An antibody aimed at this site on CyaY, an iron donor protein from Pseudomonadota, faces a mixed chemical surface. Valines, an alanine and a tryptophan lie on beta strands, among and beside polar and charged groups. A binder has to cover the greasy parts while offering partners to the polar groups it takes out of water.

Target sequence: MIESDFLQLTEKTFEEAEAFADANYPNSDSYREGNVLTIELEDGPSVVINRQEAMQEMWLAAPSGGFHFKHDADGSLRCTRDGVLFETYLQRALEGR

Starting antibody Fv: VH: QVQLQQPGAELVMPGASVKLSCKASGYTSKYVESHWVKQRPGEGLEWIGEIFDAVKYFNDNQKFKGKATLTVDKSSSTAYMQLSSLTSEDSAVYYCARTDLYYSSTGGLDYWGQGTSVTVSS VL: DIQMTQSPSSLSASLGGKVTITCKASQDIYGEVAWYQHKPGKGPRLLIHYANYKAPGIPSRFSGSGSGRDYSFSISNLEPVDIATYYCLQYFGGNTFGAGTKLELK

The predicted pose of the binder on its target:
Amino acid sequence: MIESDFLQLTEKTFEEAEAFADANYPNSDSYREGNVLTIELEDGPSVVINRQEAMQEMWLAAPSGGFHFKHDADGSLRCTRDGVLFETYLQRALEGR
Amino acid sequence: QVQLQQPGAELVMPGASVKLSCKASGYTSKYVESHWVKQRPGEGLEWIGEIFDAVKYFNDNQKFKGKATLTVDKSSSTAYMQLSSLTSEDSAVYYCARTDLYYSSTGGLDYWGQGTSVTVSS
Amino acid sequence: DIQMTQSPSSLSASLGGKVTITCKASQDIYGEVAWYQHKPGKGPRLLIHYANYKAPGIPSRFSGSGSGRDYSFSISNLEPVDIATYYCLQYFGGNTFGAGTKLELK
Repeated sequence: MIESDFLQLTEKTFEEAEAFADANYPNSDSYREGNVLTIELEDGPSVVINRQEAMQEMWLAAPSGGFHFKHDADGSLRCTRDGVLFETYLQRALEGR
Repeated sequence: QVQLQQPGAELVMPGASVKLSCKASGYTSKYVESHWVKQRPGEGLEWIGEIFDAVKYFNDNQKFKGKATLTVDKSSSTAYMQLSSLTSEDSAVYYCARTDLYYSSTGGLDYWGQGTSVTVSS
Repeated sequence: DIQMTQSPSSLSASLGGKVTITCKASQDIYGEVAWYQHKPGKGPRLLIHYANYKAPGIPSRFSGSGSGRDYSFSISNLEPVDIATYYCLQYFGGNTFGAGTKLELK
């Protein structure tokens, strides 16, 4: 994948993650610092999402661990270990799973 | 550049505890993964555990369960490891290491201290 | 626990030469391996992360490769400053160092 496509897709992923948190966790704070997006829950741990430009990966960190994601041929962002969508991992992390 | 500062040496008595510190100087963020590593004389590196306090993630080597307790103080950019019930087998050099998701550009441990030499007296 | 079998335990090579060190994981680790240089009296230094990506400031004569369980690290055009012990580290599940490879120059 060329770098500009990766940056564009992942920027949309950051925006969608922020929107999801705002809509479903209204007392949360989300904020972006360069390649790092933090979602701070009111009564739970933070979830951290990191863009790794050199490896063309996104990384998600939560109490359950750290997970790596790459785009498949169709442009879906999937976990490198099990192929599950990034959005599913984000939802699990925010639910405390 | 971030530099990790560790005390050079600690002399401690058997059965006591010691709390090792690892203070960052320079620019750091709150997105720090801190790790601790042990090396006995003439031996290789042995991973002890990690803490990523921003997400309340902790993980340790089962060998060190109950031996090592990892904490961080965000206000001073300092990571700590407490070693309890010290024996001569705990005499080693202890390194701290970290990655900072904001300032680091790698997936590895790109910042290391020079190590603290712990000697458990007989 | 994921085991890392590092080979060889020591090697001796000539200036300007090339060496290769290997690590074999006890399971697939999907490229989640790093390589470190360690010199006495200093903290370890990250050379390679994610199997084949050089850390910032690392010379092009250092390289990494591999996939699945099998990973290699090479130093070409050896220099006196390369005398050190080298370690692989898997970070796929927990963290496990290889036993180390002590490099000496002839």

Residues are numbered sequentially along each chain, not by an antibody convention. All the structures and binding outcomes here came from computation, and none was measured.

In the starting design, heavy-chain Tyr31, Phe52, Val55 and Leu101 lay across the target's strands, while the light chain met target Met55 in a helix and Arg81 in a loop. Each variant was built on the incumbent, the best design up to that point, and compared with it.

## Heavy-chain Tyr57Thr

Heavy-chain Tyr57Thr, in CDR-H2, came out far behind in the prediction. The tyrosine had rested against the target loop of Pro63, Ser64 and Gly65. The variant could not be placed reliably on the target, so its contacts were unknown. Threonine, being short, polar and branched near the backbone, may have offered that loop too little nonpolar surface.

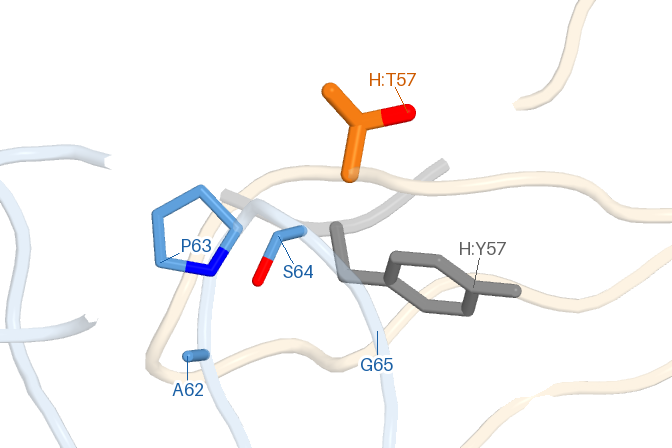
Heavy-chain Tyr57Thr beside target Pro63, Ser64 and Gly65, with the old side chain in gray, the new in orange and the target's residues in blue. These views use one predicted model apiece and draw its polar contacts as dashes; the text goes by what most predictions agree on, which may be fewer bonds.

## Heavy-chain Gly107Phe

With heavy-chain Gly107Phe in CDR-H3, the design was expected to be a stronger binder, and it became the incumbent. Glycine had made no lasting contact, whereas phenylalanine settled against target Gln52, Met55, Trp59 and His68. The gain may have come from putting a side chain on this patch, from making the loop less flexible, or both.

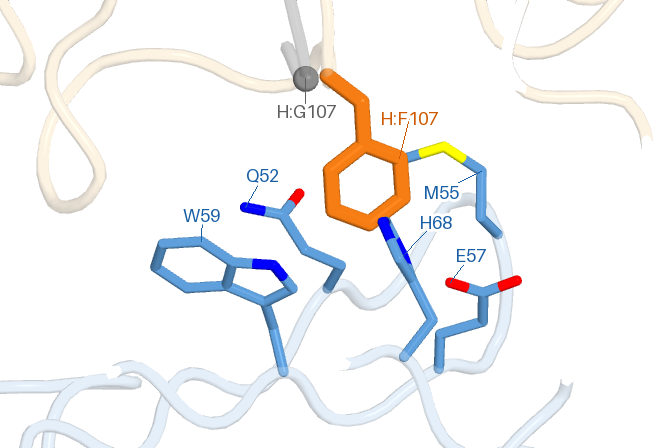
Heavy-chain Gly107Phe among target Gln52, Met55, Trp59 and His68.

## Light-chain Glu32Thr + Tyr50Leu

Light-chain Glu32Thr + Tyr50Leu, in CDR-L1 and CDR-L2, was expected to be a much weaker binder. Glu32 had formed a salt bridge with target Arg81, and Tyr50 had leaned on target Glu57 and hydrogen-bonded to it. Threonine has no charge and leucine no hydroxyl, so both polar links were probably lost. No trustworthy bound structure emerged, and neither change could be blamed alone.

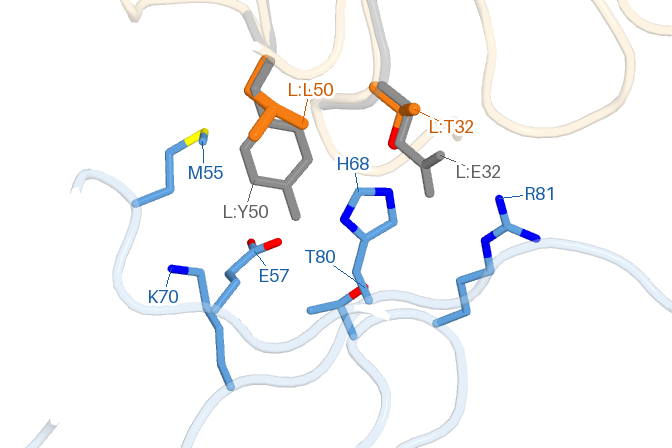
Light-chain Glu32Thr + Tyr50Leu, laid onto the incumbent's pose, near target Glu57, His68 and Arg81.

## Heavy-chain Thr106Ile

In CDR-H3, heavy-chain Thr106Ile came out behind in the prediction. Both side chains only grazed target Gln52, so the local contacts explained little. Elsewhere, light-chain Tyr50 stopped resting on target Glu57, which suggested that the bulkier, greasier isoleucine had disturbed its surroundings.

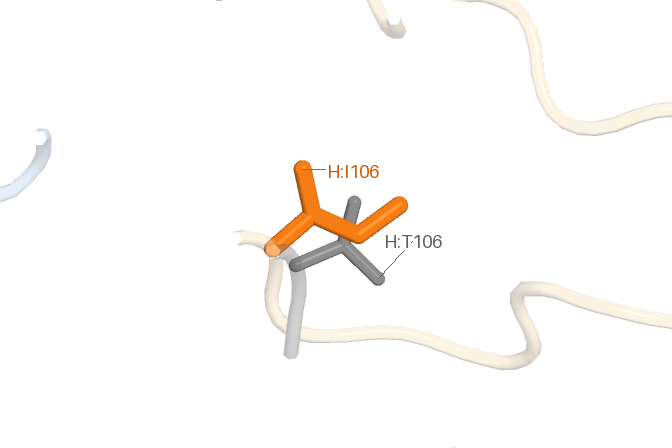
Heavy-chain Thr106Ile, with no target residue close enough to draw.

## Heavy-chain Ser104Pro

A much weaker binder was expected from heavy-chain Ser104Pro, also in CDR-H3. Proline sat against target Gln52, which serine had only brushed, and heavy-chain Leu101 gained a backbone hydrogen bond to target Asn50. These added contacts did not account for the drop. Proline restricts the backbone and removes an amide hydrogen, so it may have strained the loop.

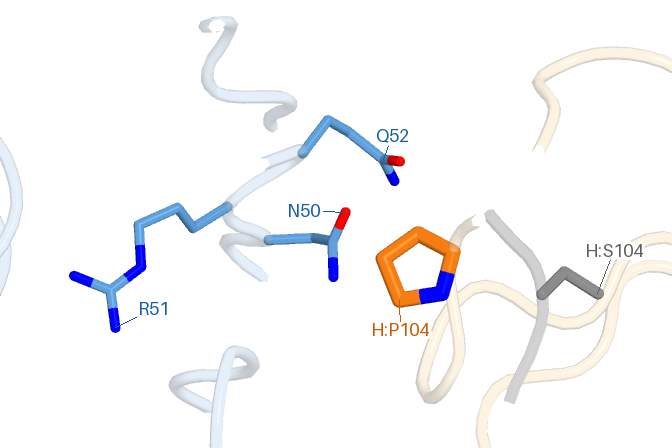
Heavy-chain Ser104Pro next to target Asn50, Arg51 and Gln52.

## Heavy-chain Phe107Ser

Heavy-chain Phe107Ser came out about level in the prediction, and phenylalanine stayed. Serine still touched target Met55 and Trp59 but no longer reached Gln52 or His68. The earlier gain over glycine therefore seemed not to require an aromatic ring: a small side chain on the methionine and tryptophan, or a steadier backbone, may have been enough.

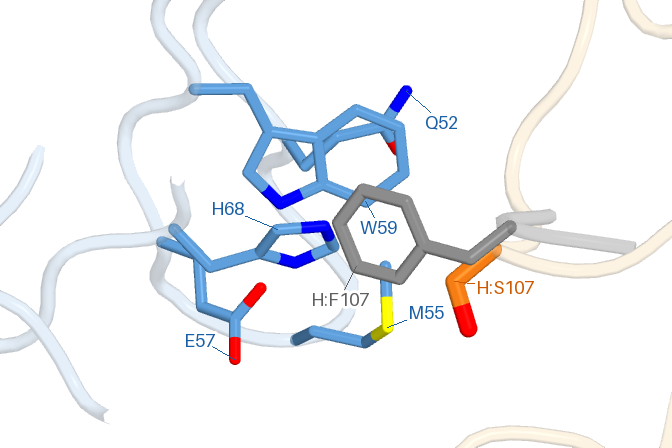
Heavy-chain Phe107Ser with target Gln52, Met55, Trp59 and His68.

## Light-chain Glu32Asp

The light-chain change Glu32Asp was expected to give a weaker binder. Glutamate's salt bridge to target Arg81 gave way to glancing contact with that arginine and target His68. Aspartate carries the same charge on a side chain one carbon shorter, so the likely problem was reach.

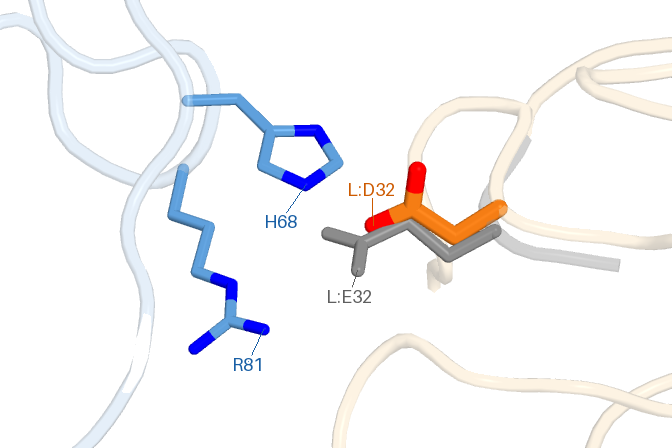
Light-chain Glu32Asp near target His68 and Arg81.

## Heavy-chain Leu101Pro

The variant carrying heavy-chain Leu101Pro in CDR-H3 fell behind in the prediction. Leucine had lain against target Trp59, while proline merely skimmed target Val36 and Asn50.

The effects spread. Heavy-chain Phe107 lost target Gln52 and Met55, and heavy-chain Tyr31 lost its hydrogen bond to target Glu33. New contacts, including a backbone hydrogen bond between heavy-chain Ala54 and target Ser46, apparently did not make up for the looser fit around the tryptophan.

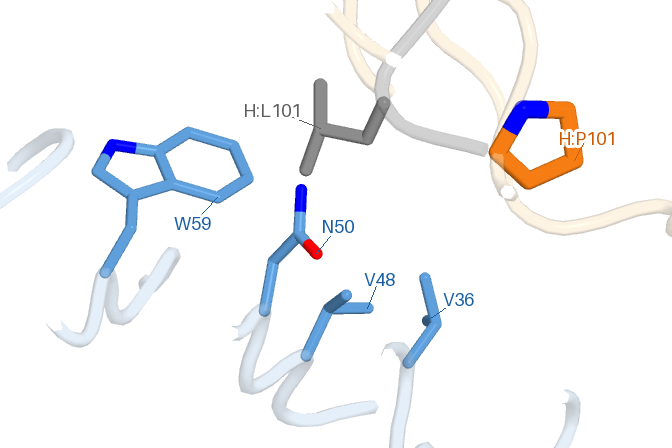
Heavy-chain Leu101Pro with target Val36, Val48, Asn50 and Trp59.

## Light-chain Phe92Asp

Light-chain Phe92Asp, in CDR-L3, came out ahead in the prediction and was carried forward. Phenylalanine had rested on target Arg81 and made a backbone hydrogen bond to it. Aspartate kept that bond and replaced the ring contact with a salt bridge, plausibly a better match for a positively charged loop residue. Light-chain Glu32 also gained a hydrogen bond to target His68, which may have contributed.

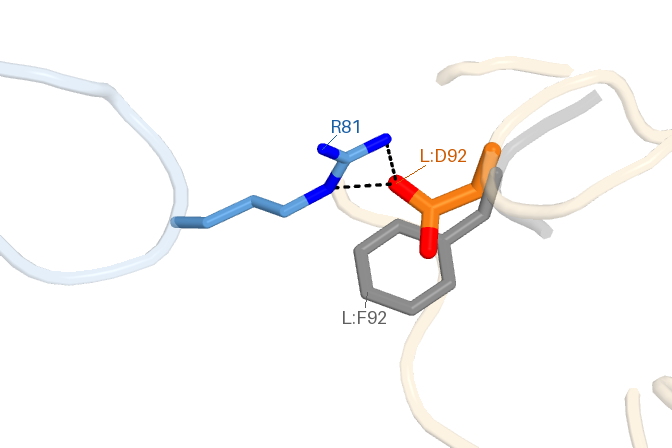
Light-chain Phe92Asp beside target Arg81.

## Heavy-chain Tyr57Trp

Predicted binding was about the same after heavy-chain Tyr57Trp, so the incumbent stood. The larger ring kept target Gly65 but traded Pro63 and Ser64 for Trp59, Ala61 and Gly66. One patch of contact seemed to be worth roughly as much as the other.

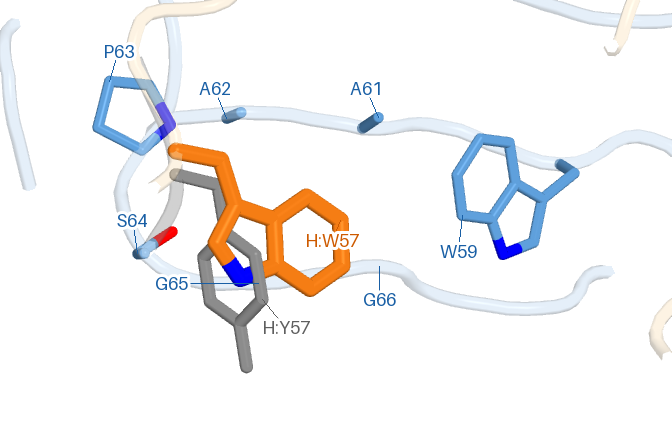
Heavy-chain Tyr57Trp with target Trp59 and the stretch from Ala61 to Gly66.

## Light-chain Gly93Glu

Light-chain Gly93Glu, in CDR-L3, finished neither ahead nor behind in the prediction and was not kept. Neither residue held a steady contact with the target. Although it sat next to light-chain Asp92, the added acid found no partner of its own.

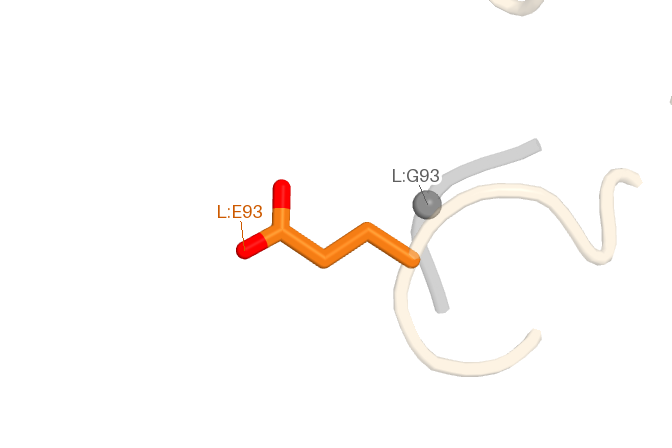
Light-chain Gly93Glu, with no target residue near enough to show.

## Heavy-chain Ser105Asn + light-chain Tyr91Asp

Heavy-chain Ser105Asn + light-chain Tyr91Asp, in CDR-H3 and CDR-L3, was expected to be a stronger binder and became the incumbent. The contacts did not show why. Asparagine, like serine, only brushed target Gln52 and Met55, and light-chain position 91 had no stable target contact before or after. An effect on loop shape or longer-range charge was possible, but the two changes were never tried separately.

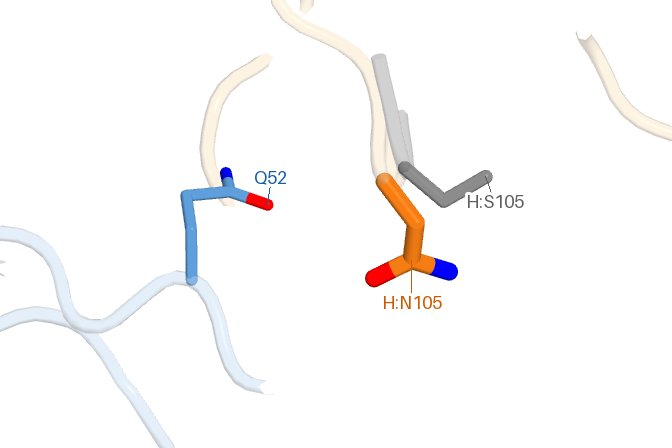
Heavy-chain Ser105Asn near target Gln52.

## Heavy-chain Val55Leu

In CDR-H2, heavy-chain Val55Leu put the design far behind in the prediction. Valine had nestled against target Ser46, Val47, Val48, Ala61 and Ala62, and leucine lost both target valines. Heavy-chain Lys30 also parted from target Tyr31, and heavy-chain Tyr31 no longer lay against target Glu33, although a few contacts formed elsewhere. The longer side chain probably fitted these strands poorly and shifted the neighboring loops.

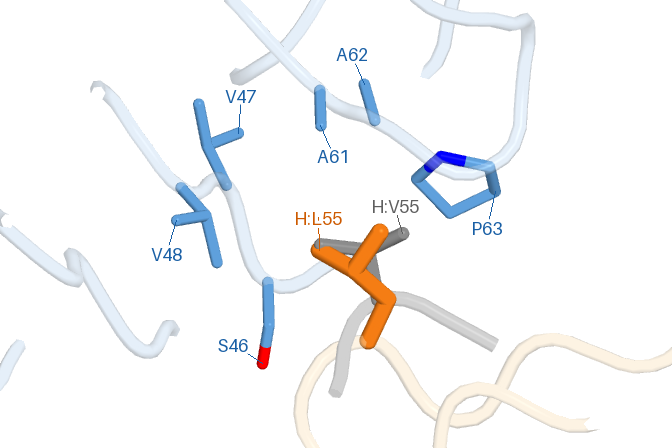
Heavy-chain Val55Leu with target Ser46, Val47, Val48, Ala61 and Ala62.

## Light-chain Tyr30His

Light-chain Tyr30His, in CDR-L1, was expected to bind about as well as the incumbent, which remained in place. Both rings lay against target Arg81. A flat side chain of either size appeared adequate there.

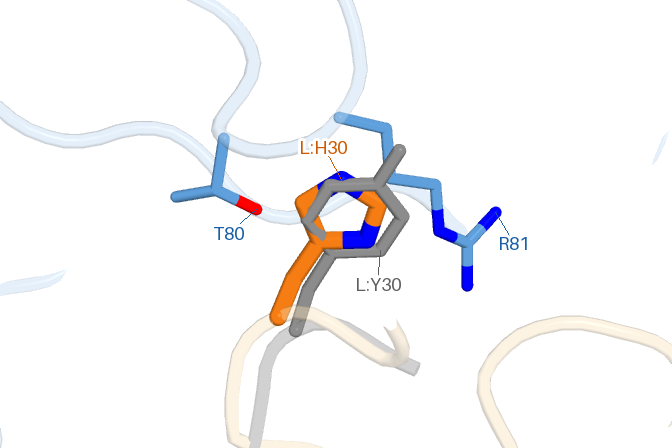
Light-chain Tyr30His beside target Thr80 and Arg81.

## Heavy-chain Tyr57Leu

Heavy-chain Tyr57Leu drew roughly level in the prediction, and tyrosine was retained. Leucine touched target Gly65 but gave up Pro63 and Ser64, so neither those two contacts nor a ring seemed essential. Taken with the threonine and tryptophan variants, this suggested that the position needed a reasonably large, mostly nonpolar side chain.

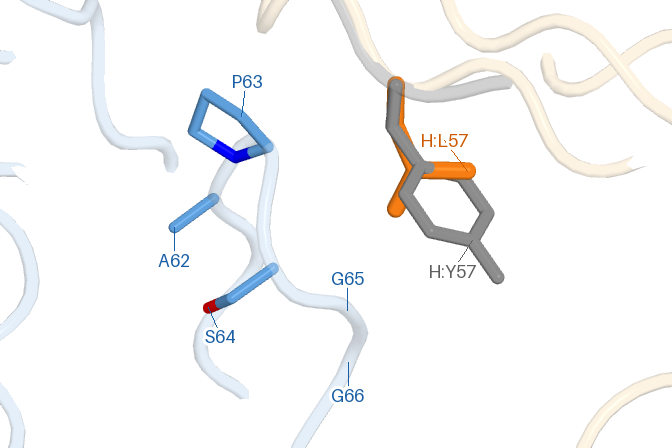
Heavy-chain Tyr57Leu along target Ala62 to Gly66.

## Light-chain Glu32Arg

With light-chain Glu32Arg, a weaker binder was expected. Arginine touched and hydrogen-bonded to target His68 just as glutamate had, but heavy-chain Phe107 lost target Trp59 and light-chain Tyr50 lost target His68. The longer side chain may have crowded its neighbors, and its positive charge may have been unwelcome near target Arg81.

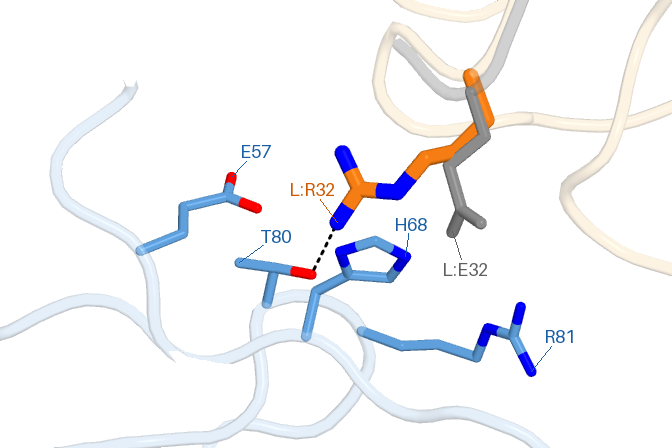
Light-chain Glu32Arg among target Glu57, His68, Thr80 and Arg81.

## The final design and its lessons

The best design combined heavy-chain Ser105Asn + Gly107Phe with light-chain Tyr91Asp + Phe92Asp. It was expected to be a much stronger binder than the starting design, and its interface was modelled with confidence.

Final sequences: VH: QVQLQQPGAELVMPGASVKLSCKASGYTSKYVESHWVKQRPGEGLEWIGEIFDAVKYFNDNQKFKGKATLTVDKSSSTAYMQLSSLTSEDSAVYYCARTDLYYSNTFGLDYWGQGTSVTVSS VL: DIQMTQSPSSLSASLGGKVTITCKASQDIYGEVAWYQHKPGKGPRLLIHYANYKAPGIPSRFSGSGSGRDYSFSISNLEPVDIATYYCLQDDGGNTFGAGTKLELK

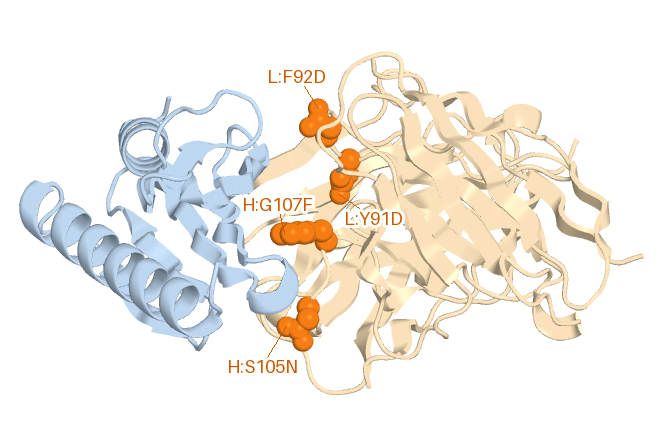
The whole final complex, with the target in pale blue, the binder in pale orange and the side chains that differ from the start as orange spheres.

Over the target's strands, the predictions favored well-fitted nonpolar side chains from the heavy chain: a compact valine at 55 against target Val47 and Val48, and leucine at 101 on target Trp59. Heavy-chain position 57 accepted tyrosine, tryptophan or leucine, and 107 did about equally well with phenylalanine or serine against target Met55 and Trp59. Heavy-chain Tyr31 supplied hydrogen bonds to target Glu33 and Thr38, though it was never varied.

Around target His68 and Arg81, the predictions favored light-chain acids that could reach a partner: glutamate at 32 and aspartate at 92. Light-chain position 30 took tyrosine or histidine, and light-chain Tyr50, never changed alone, provided a hydrogen bond to target Glu57.

In the heavy chain, the predictions argued against leucine at 55, threonine at 57, proline at 101 or 104, isoleucine at 106 and glycine at 107. In the light chain, they argued against shortening Glu32, reversing its charge, or replacing it together with Tyr50. Even swaps within a chemical family lowered predicted binding where the length of the side chain appeared to set the fit.